Researcher: The target is a bacterial PF11253 family protein, possibly a single domain of it.

Target sequence: MTTGYSGKPLVEKLGIKENMILHLINLPSKDFIKDWGTFPKQVQILDKPKSGLDMIHFFTVSSKEYRQKLPKLMSWIKPAGMIWISWPKKTSKIPSDMNENLIRDFALELGLVDIKVCAVDEVWSGLKLVIRKENR

Starting minibinder: GIEEELERAFSIKDEDEFYRAVARLVRRIFEEAEREGYSEREFEELAERLIRIGKRLARKYGVSPELFEFFVAAVGFYKMLLARRARERAQ

A model of the two together, with the target as the first chain:
Amino acid sequence: MTTGYSGKPLVEKLGIKENMILHLINLPSKDFIKDWGTFPKQVQILDKPKSGLDMIHFFTVSSKEYRQKLPKLMSWIKPAGMIWISWPKKTSKIPSDMNENLIRDFALELGLVDIKVCAVDEVWSGLKLVIRKENR
Amino acid sequence: GIEEELERAFSIKDEDEFYRAVARLVRRIFEEAEREGYSEREFEELAERLIRIGKRLARKYGVSPELFEFFVAAVGFYKMLLARRARERAQ
């Protein structure tokens, strides 16, 4: 049975693979990830951040928090790792100054690039960021 | 030079402009150093120099701990990234 518009479970849309080490920041609720689908084998979700992460998923309503924290998140991921930024959709009515263009523009200034957008659920959008390759 | 450019950025009072100016400046400094062929050690020395200058400027212009932490984290990221690439090229 398919879920969402693409028919893929969210865990697959987010690019979560076997053996990945993840860190989730500001999850909207304790049970938020229960609807993401079946996690691949040996995925670890760390409560405390450390370096060497395959993925960070950072939820925030505040552009100030986003800008302030982004370089540290970049330092925690592996070179081939990813950072998903999630912010509320306009239709959610959650107060926020975050939007896709703000996220992209600042990420580009710090040397990241956005490569994918998706809906995380009815409330939250997500934008996937990766470290820009040095072959310019 | 570098110290004068950092002073201009640290004097910015608007936080959004501070974040953008510092992000662009740190990236450019490190990318220029890479184009000049800096070694792993030279990237470490550059980062240390930038932090020393930044501490002095943060006191001079009253830059908040939060904004200074952003600067330090940006410097740390680029040092890590480009020192690694320099090490790989030397192998």

Modeller: All structures and outcomes here come from computation, with nothing measured at the bench.

Researcher: Round 1 mutates the binder with R27M in helix 2 and F70W in helix 4. What happens?

Modeller: The pair is predicted to be strongly deleterious, leaving no reliable binding pose. R27 hydrogen-bonds to the backbone of target L108, which methionine's side chain cannot do. F70 rests against target R67, Q68, P71, F106 and L110, where tryptophan may be too bulky. Either mutation could be responsible.

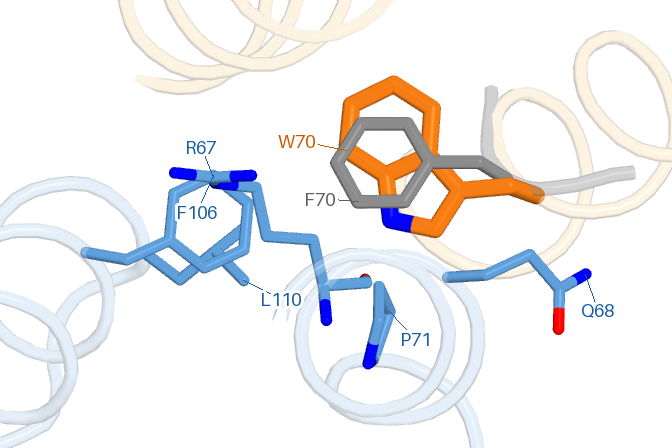
F70W overlaid on the earlier pose near target R67, Q68, P71, F106 and L110, with the old side chain gray, the new one orange and the target blue. The close-ups each come from a single predicted structure, whose polar contacts are dashed; the description keeps to bonds found in a majority of the models.

Researcher: What about E66D, Y78E and L81V, all in helix 4?

Modeller: They are expected to reduce affinity sharply, and no convincing complex emerges. E66 forms a salt bridge with target K64, Y78 hydrogen-bonds to the backbone of target L110, and L81 has no consistent partner. Placing an acid near that leucine may be costly, but the mutations cannot be separated.

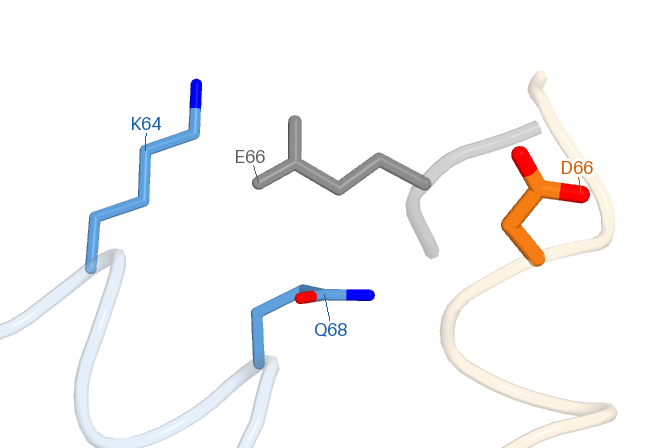
E66D overlaid on the earlier pose beside target K64 and Q68.

Researcher: And R85K, further along helix 4?

Modeller: This is predicted to be beneficial. The arginine only grazes target E134, whereas lysine hydrogen-bonds to that residue's backbone and lies against target N135. The smaller charged tip seems to fit this loop better. The variant becomes the incumbent, the design that subsequent mutations build on.

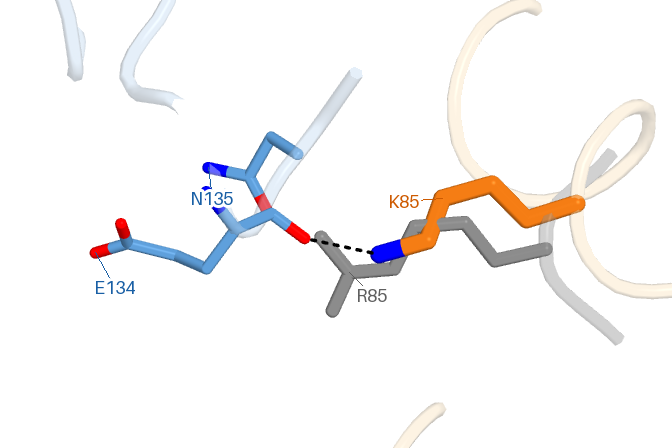
R85K with target E134 and N135.

Researcher: Round 4 combines R24K and R27L in helix 2 with Y78L.

Modeller: A large loss of affinity is expected, with no dependable pose. In the incumbent, R24 forms a salt bridge with target E109, while R27 and Y78 hydrogen-bond to the target backbone at L108 and L110. Lysine keeps the charge, but neither leucine can supply those bonds, which may matter.

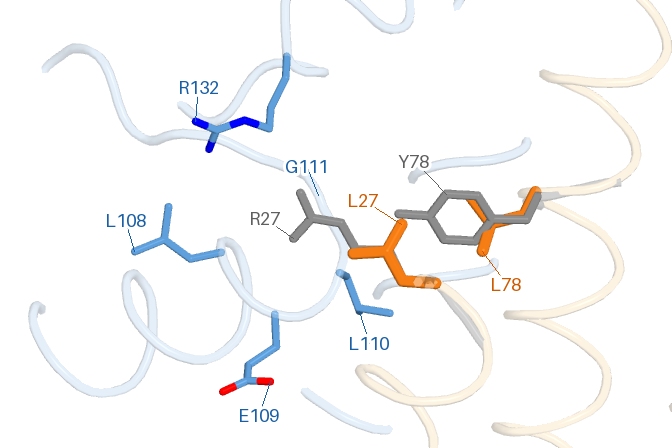
R27L and Y78L overlaid on the earlier pose near target L108 to G111 and R132.

Researcher: How do Y19F in helix 2 and E66D and M80Q in helix 4 fare?

Modeller: Together they are expected to enhance affinity, and all are carried forward. F19 keeps tyrosine's contacts with target R67, Q68 and F106 and adds K64. D66 retains the salt bridge to target K64. Q80 stays against target S75, and its amide adds a backbone hydrogen bond unavailable to methionine's side chain. Elsewhere, binder R27 gains a bond to the backbone of target E109, while F70 loses touch with target L110. The credit belongs to the set, though E66D is evidently tolerable here.

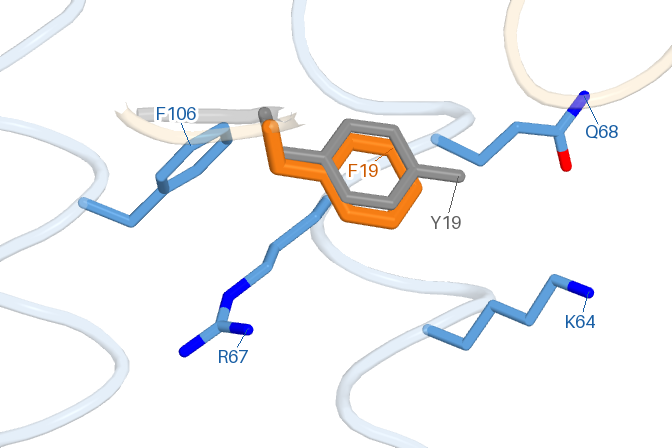
Y19F with target K64, R67, Q68 and F106.

Researcher: What does E69M do in helix 4?

Modeller: It is predicted to be strongly deleterious. Both side chains merely brush target Q68, so the local contacts do not explain it. Farther away, binder R84 loses its contact with target P79 and its bond to the backbone of R136, possibly reflecting a shift in the helix.

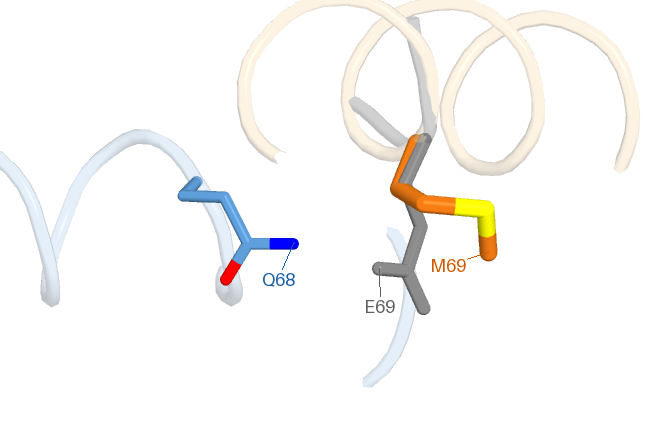
E69M beside target Q68.

Researcher: Round 7 pairs F19N with F70Y.

Modeller: Affinity is expected to fall steeply, and the pose becomes uncertain. Both phenylalanines lie against target R67, Q68 and F106. Asparagine removes one ring and tyrosine adds a hydroxyl to the other, so either could disturb this shared nonpolar packing.

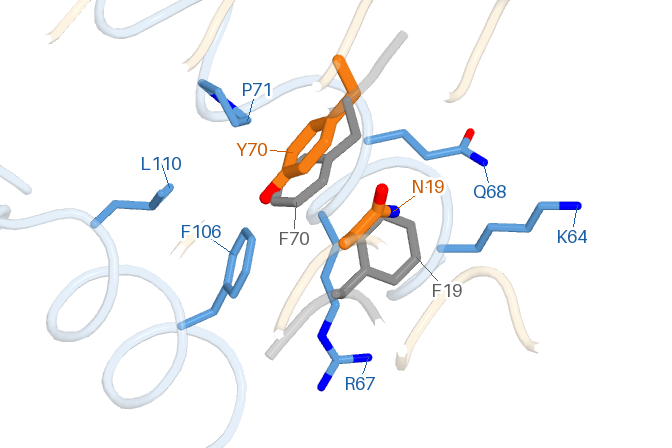
F70Y and F19N with target K64, R67, Q68, P71, F106 and L110.

Researcher: What about E15D in helix 2 with P65E in helix 4?

Modeller: These are predicted to be neutral, so the incumbent stays. Aspartate preserves the salt bridge to target K64, suggesting that either acid serves, and position 65 makes no lasting contact before or after. Binder R84 again loses its bond to target R136, so that loss alone probably does not explain the E69M result.

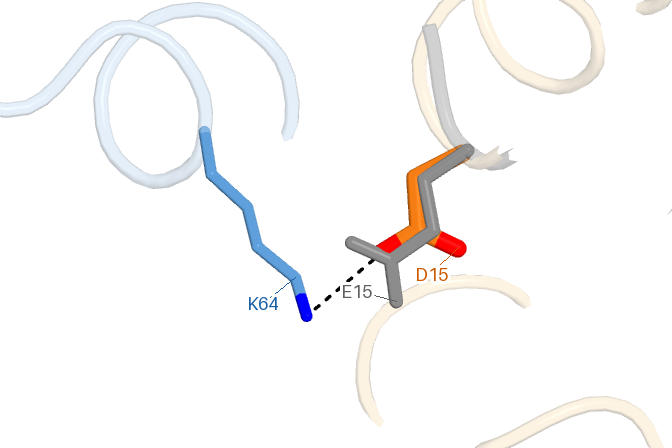
E15D with target K64.

Researcher: And E15P with A23N, both in helix 2?

Modeller: The prediction is strongly deleterious, without a credible pose. Proline removes the charge that pairs with target K64 and can distort a helix. A23 nestles against target F106 and L110, a greasy spot that probably suits a larger, polar asparagine poorly.

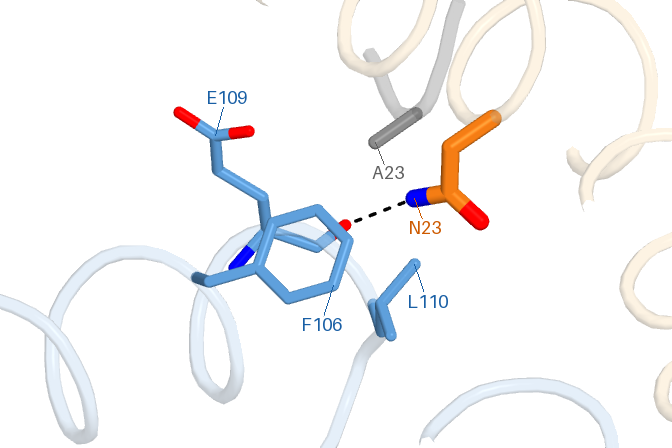
A23N with target F106, E109 and L110.

Researcher: Round 10 brings D16S in helix 2 and F77R in helix 4.

Modeller: They are expected to reduce affinity greatly, and the binder finds no clear placement. Serine cannot reproduce D16's salt bridge with target R67. Arginine puts a charge where F77 covers the hydrophobic target residues M74 and I131. Either could account for the result.

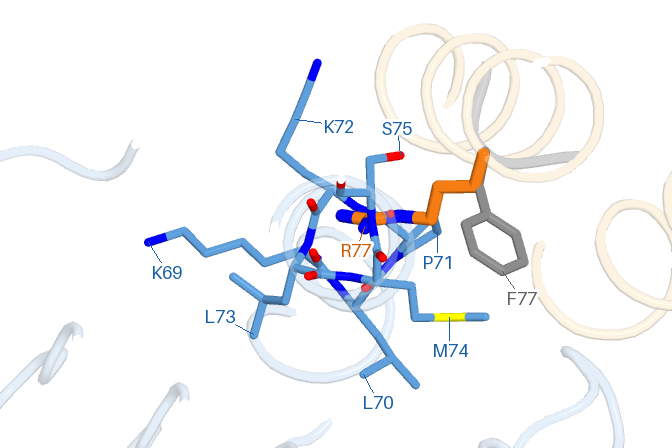
F77R overlaid on the earlier pose beside target K69 to S75.

Researcher: How about R24L with A74M, in helices 2 and 4?

Modeller: This pair is also predicted to be strongly deleterious, with no trustworthy complex. Leucine gives up the salt bridge to target E109. Binder A74 sits against target P71, where there may be little room for methionine.

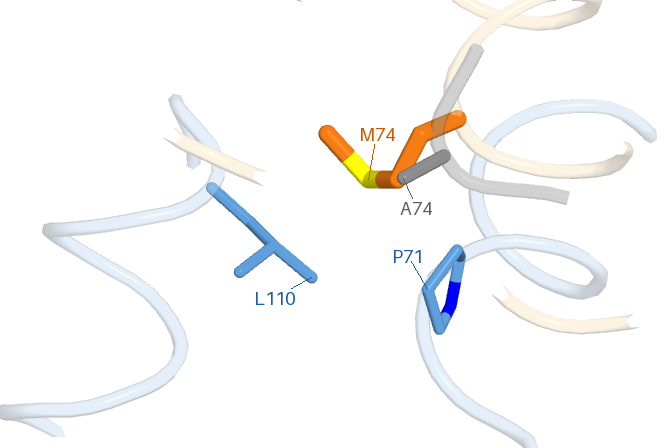
A74M with target P71 and L110.

Researcher: Round 12 has A23T, D66T and, in helix 4, A73N.

Modeller: Much weaker binding is expected, and the pose is unresolved. Threonine at 66 lacks the charge to pair with target K64. A23 meets target F106 and L110, and A73 meets target P71 and K72. Their replacements are bulkier, more polar and less inclined to form helices, any of which might contribute.

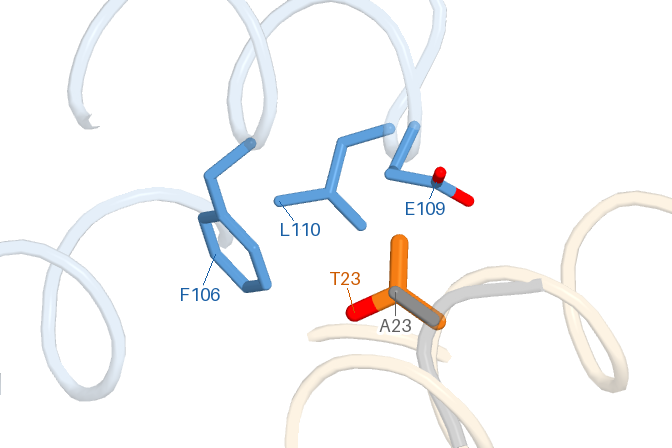
A23T overlaid on the earlier pose near target F106, E109 and L110.

Researcher: What follows from R27Y together with G76T and R84W in helix 4?

Modeller: A strongly deleterious effect is predicted, again without a reliable pose. R27 bonds to the target backbone at L108 and E109, and R84 does so at N135 and R136. Aromatic rings probably cannot mimic arginine's flexible reach and multiple donors. G76 only skims target S75, and threonine could crowd it.

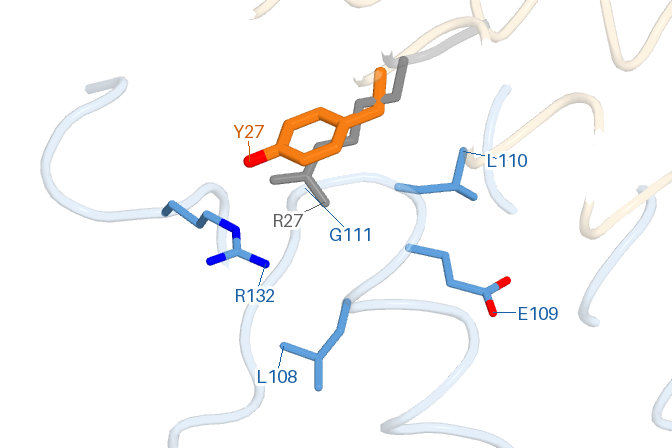
R27Y with target L108 to G111 and R132.

Researcher: And Y78Q with L81M in helix 4?

Modeller: These are predicted to be beneficial, giving a new incumbent. Q78 gives up tyrosine's backbone bond and scarcely reaches target L110, while M81 lies against target N135 as leucine did. The contacts do not explain the gain. They do show that the bond from 78 is dispensable here, weakening it as an explanation for rounds 2 and 4.

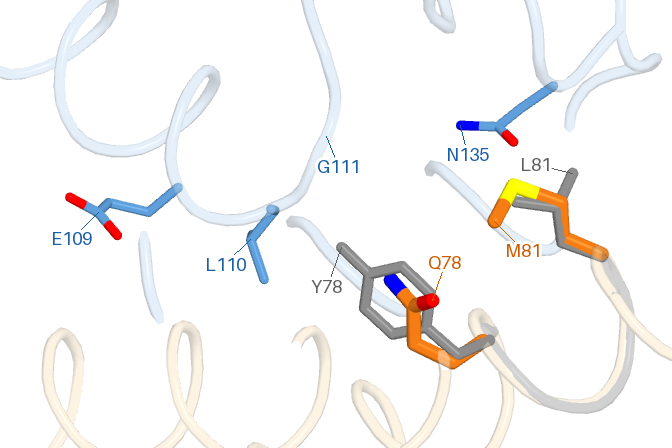
Y78Q and L81M with target E109, L110, G111 and N135.

Researcher: What does F70T do by itself?

Modeller: It is expected to reduce affinity severely. Phenylalanine packs against target R67, Q68, P71 and F106, while threonine loses F106 and only grazes the rest. Binder F19 also parts from target K64, and E69 loses a hydrogen bond to target Q68. Gains elsewhere, including a bond from Q78 to the backbone of target L110, do not compensate. The ring appears to anchor this patch.

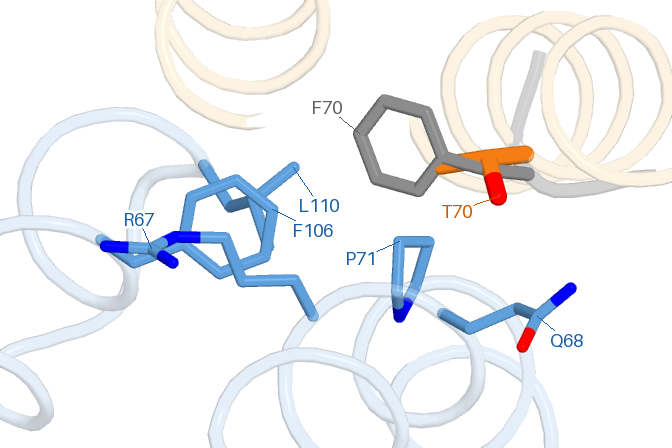
F70T with target R67, Q68, P71, F106 and L110.

Researcher: Round 16 combines F19Y, Q80M and M81K.

Modeller: They are predicted to be strongly deleterious, leaving the pose in doubt. F19Y restores a hydroxyl near target K64, R67, Q68 and F106, and Q80M removes the amide that bonds to target S75. Both original residues allowed a pose earlier, which casts some suspicion on the new charge at 81, beside target N135, though nothing isolates it.

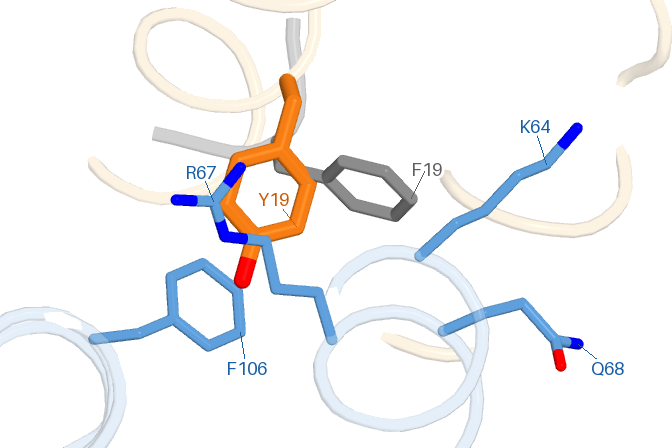
F19Y overlaid on the earlier pose near target K64, R67, Q68 and F106.

Researcher: Which design is best overall?

Modeller: The one from round 14, carrying Y19F, E66D, Y78Q, M80Q, L81M and R85K. Its modelled interface is confident, and it is expected to bind far better than the starting design.

Final sequence: GIEEELERAFSIKDEDEFFRAVARLVRRIFEEAEREGYSEREFEELAERLIRIGKRLARKYGVSPDLFEFFVAAVGFQKQMLARKARERAQ

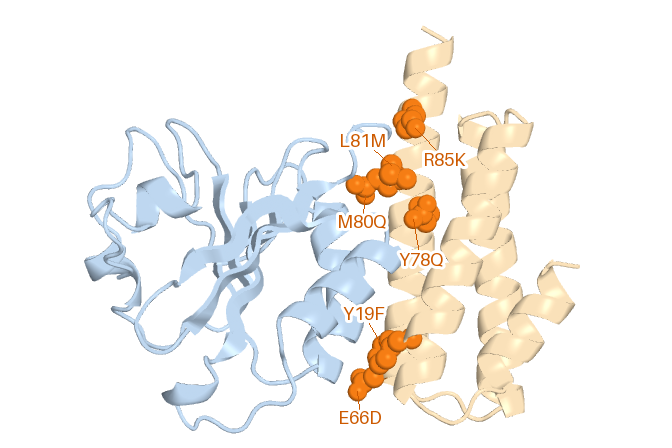
The final complex, with the target pale blue, the binder pale orange and side chains that differ from the start as orange spheres.

Researcher: What does this target want from a binder?

Modeller: The predictions favor phenylalanines at binder positions 19 and 70 on the patch around target R67, Q68 and F106, and another at 77 over target M74 and I131. Alanines at 23, 73 and 74 suit the close approaches. Around that core, they favor acids at 15, 16 and 66 facing target K64 and R67, glutamate at 69, and arginine at 24 facing target E109. R27, Q80, R84 and K85 supply hydrogen bonds to the target backbone, with Q78 and M81 favored as a pair.

The predictions argue against shrinking F70 or putting methionine at 69. Less certainly, because those mutations come in groups, they also argue against enlarging the alanines, placing charge on hydrophobic patches and removing salt bridges.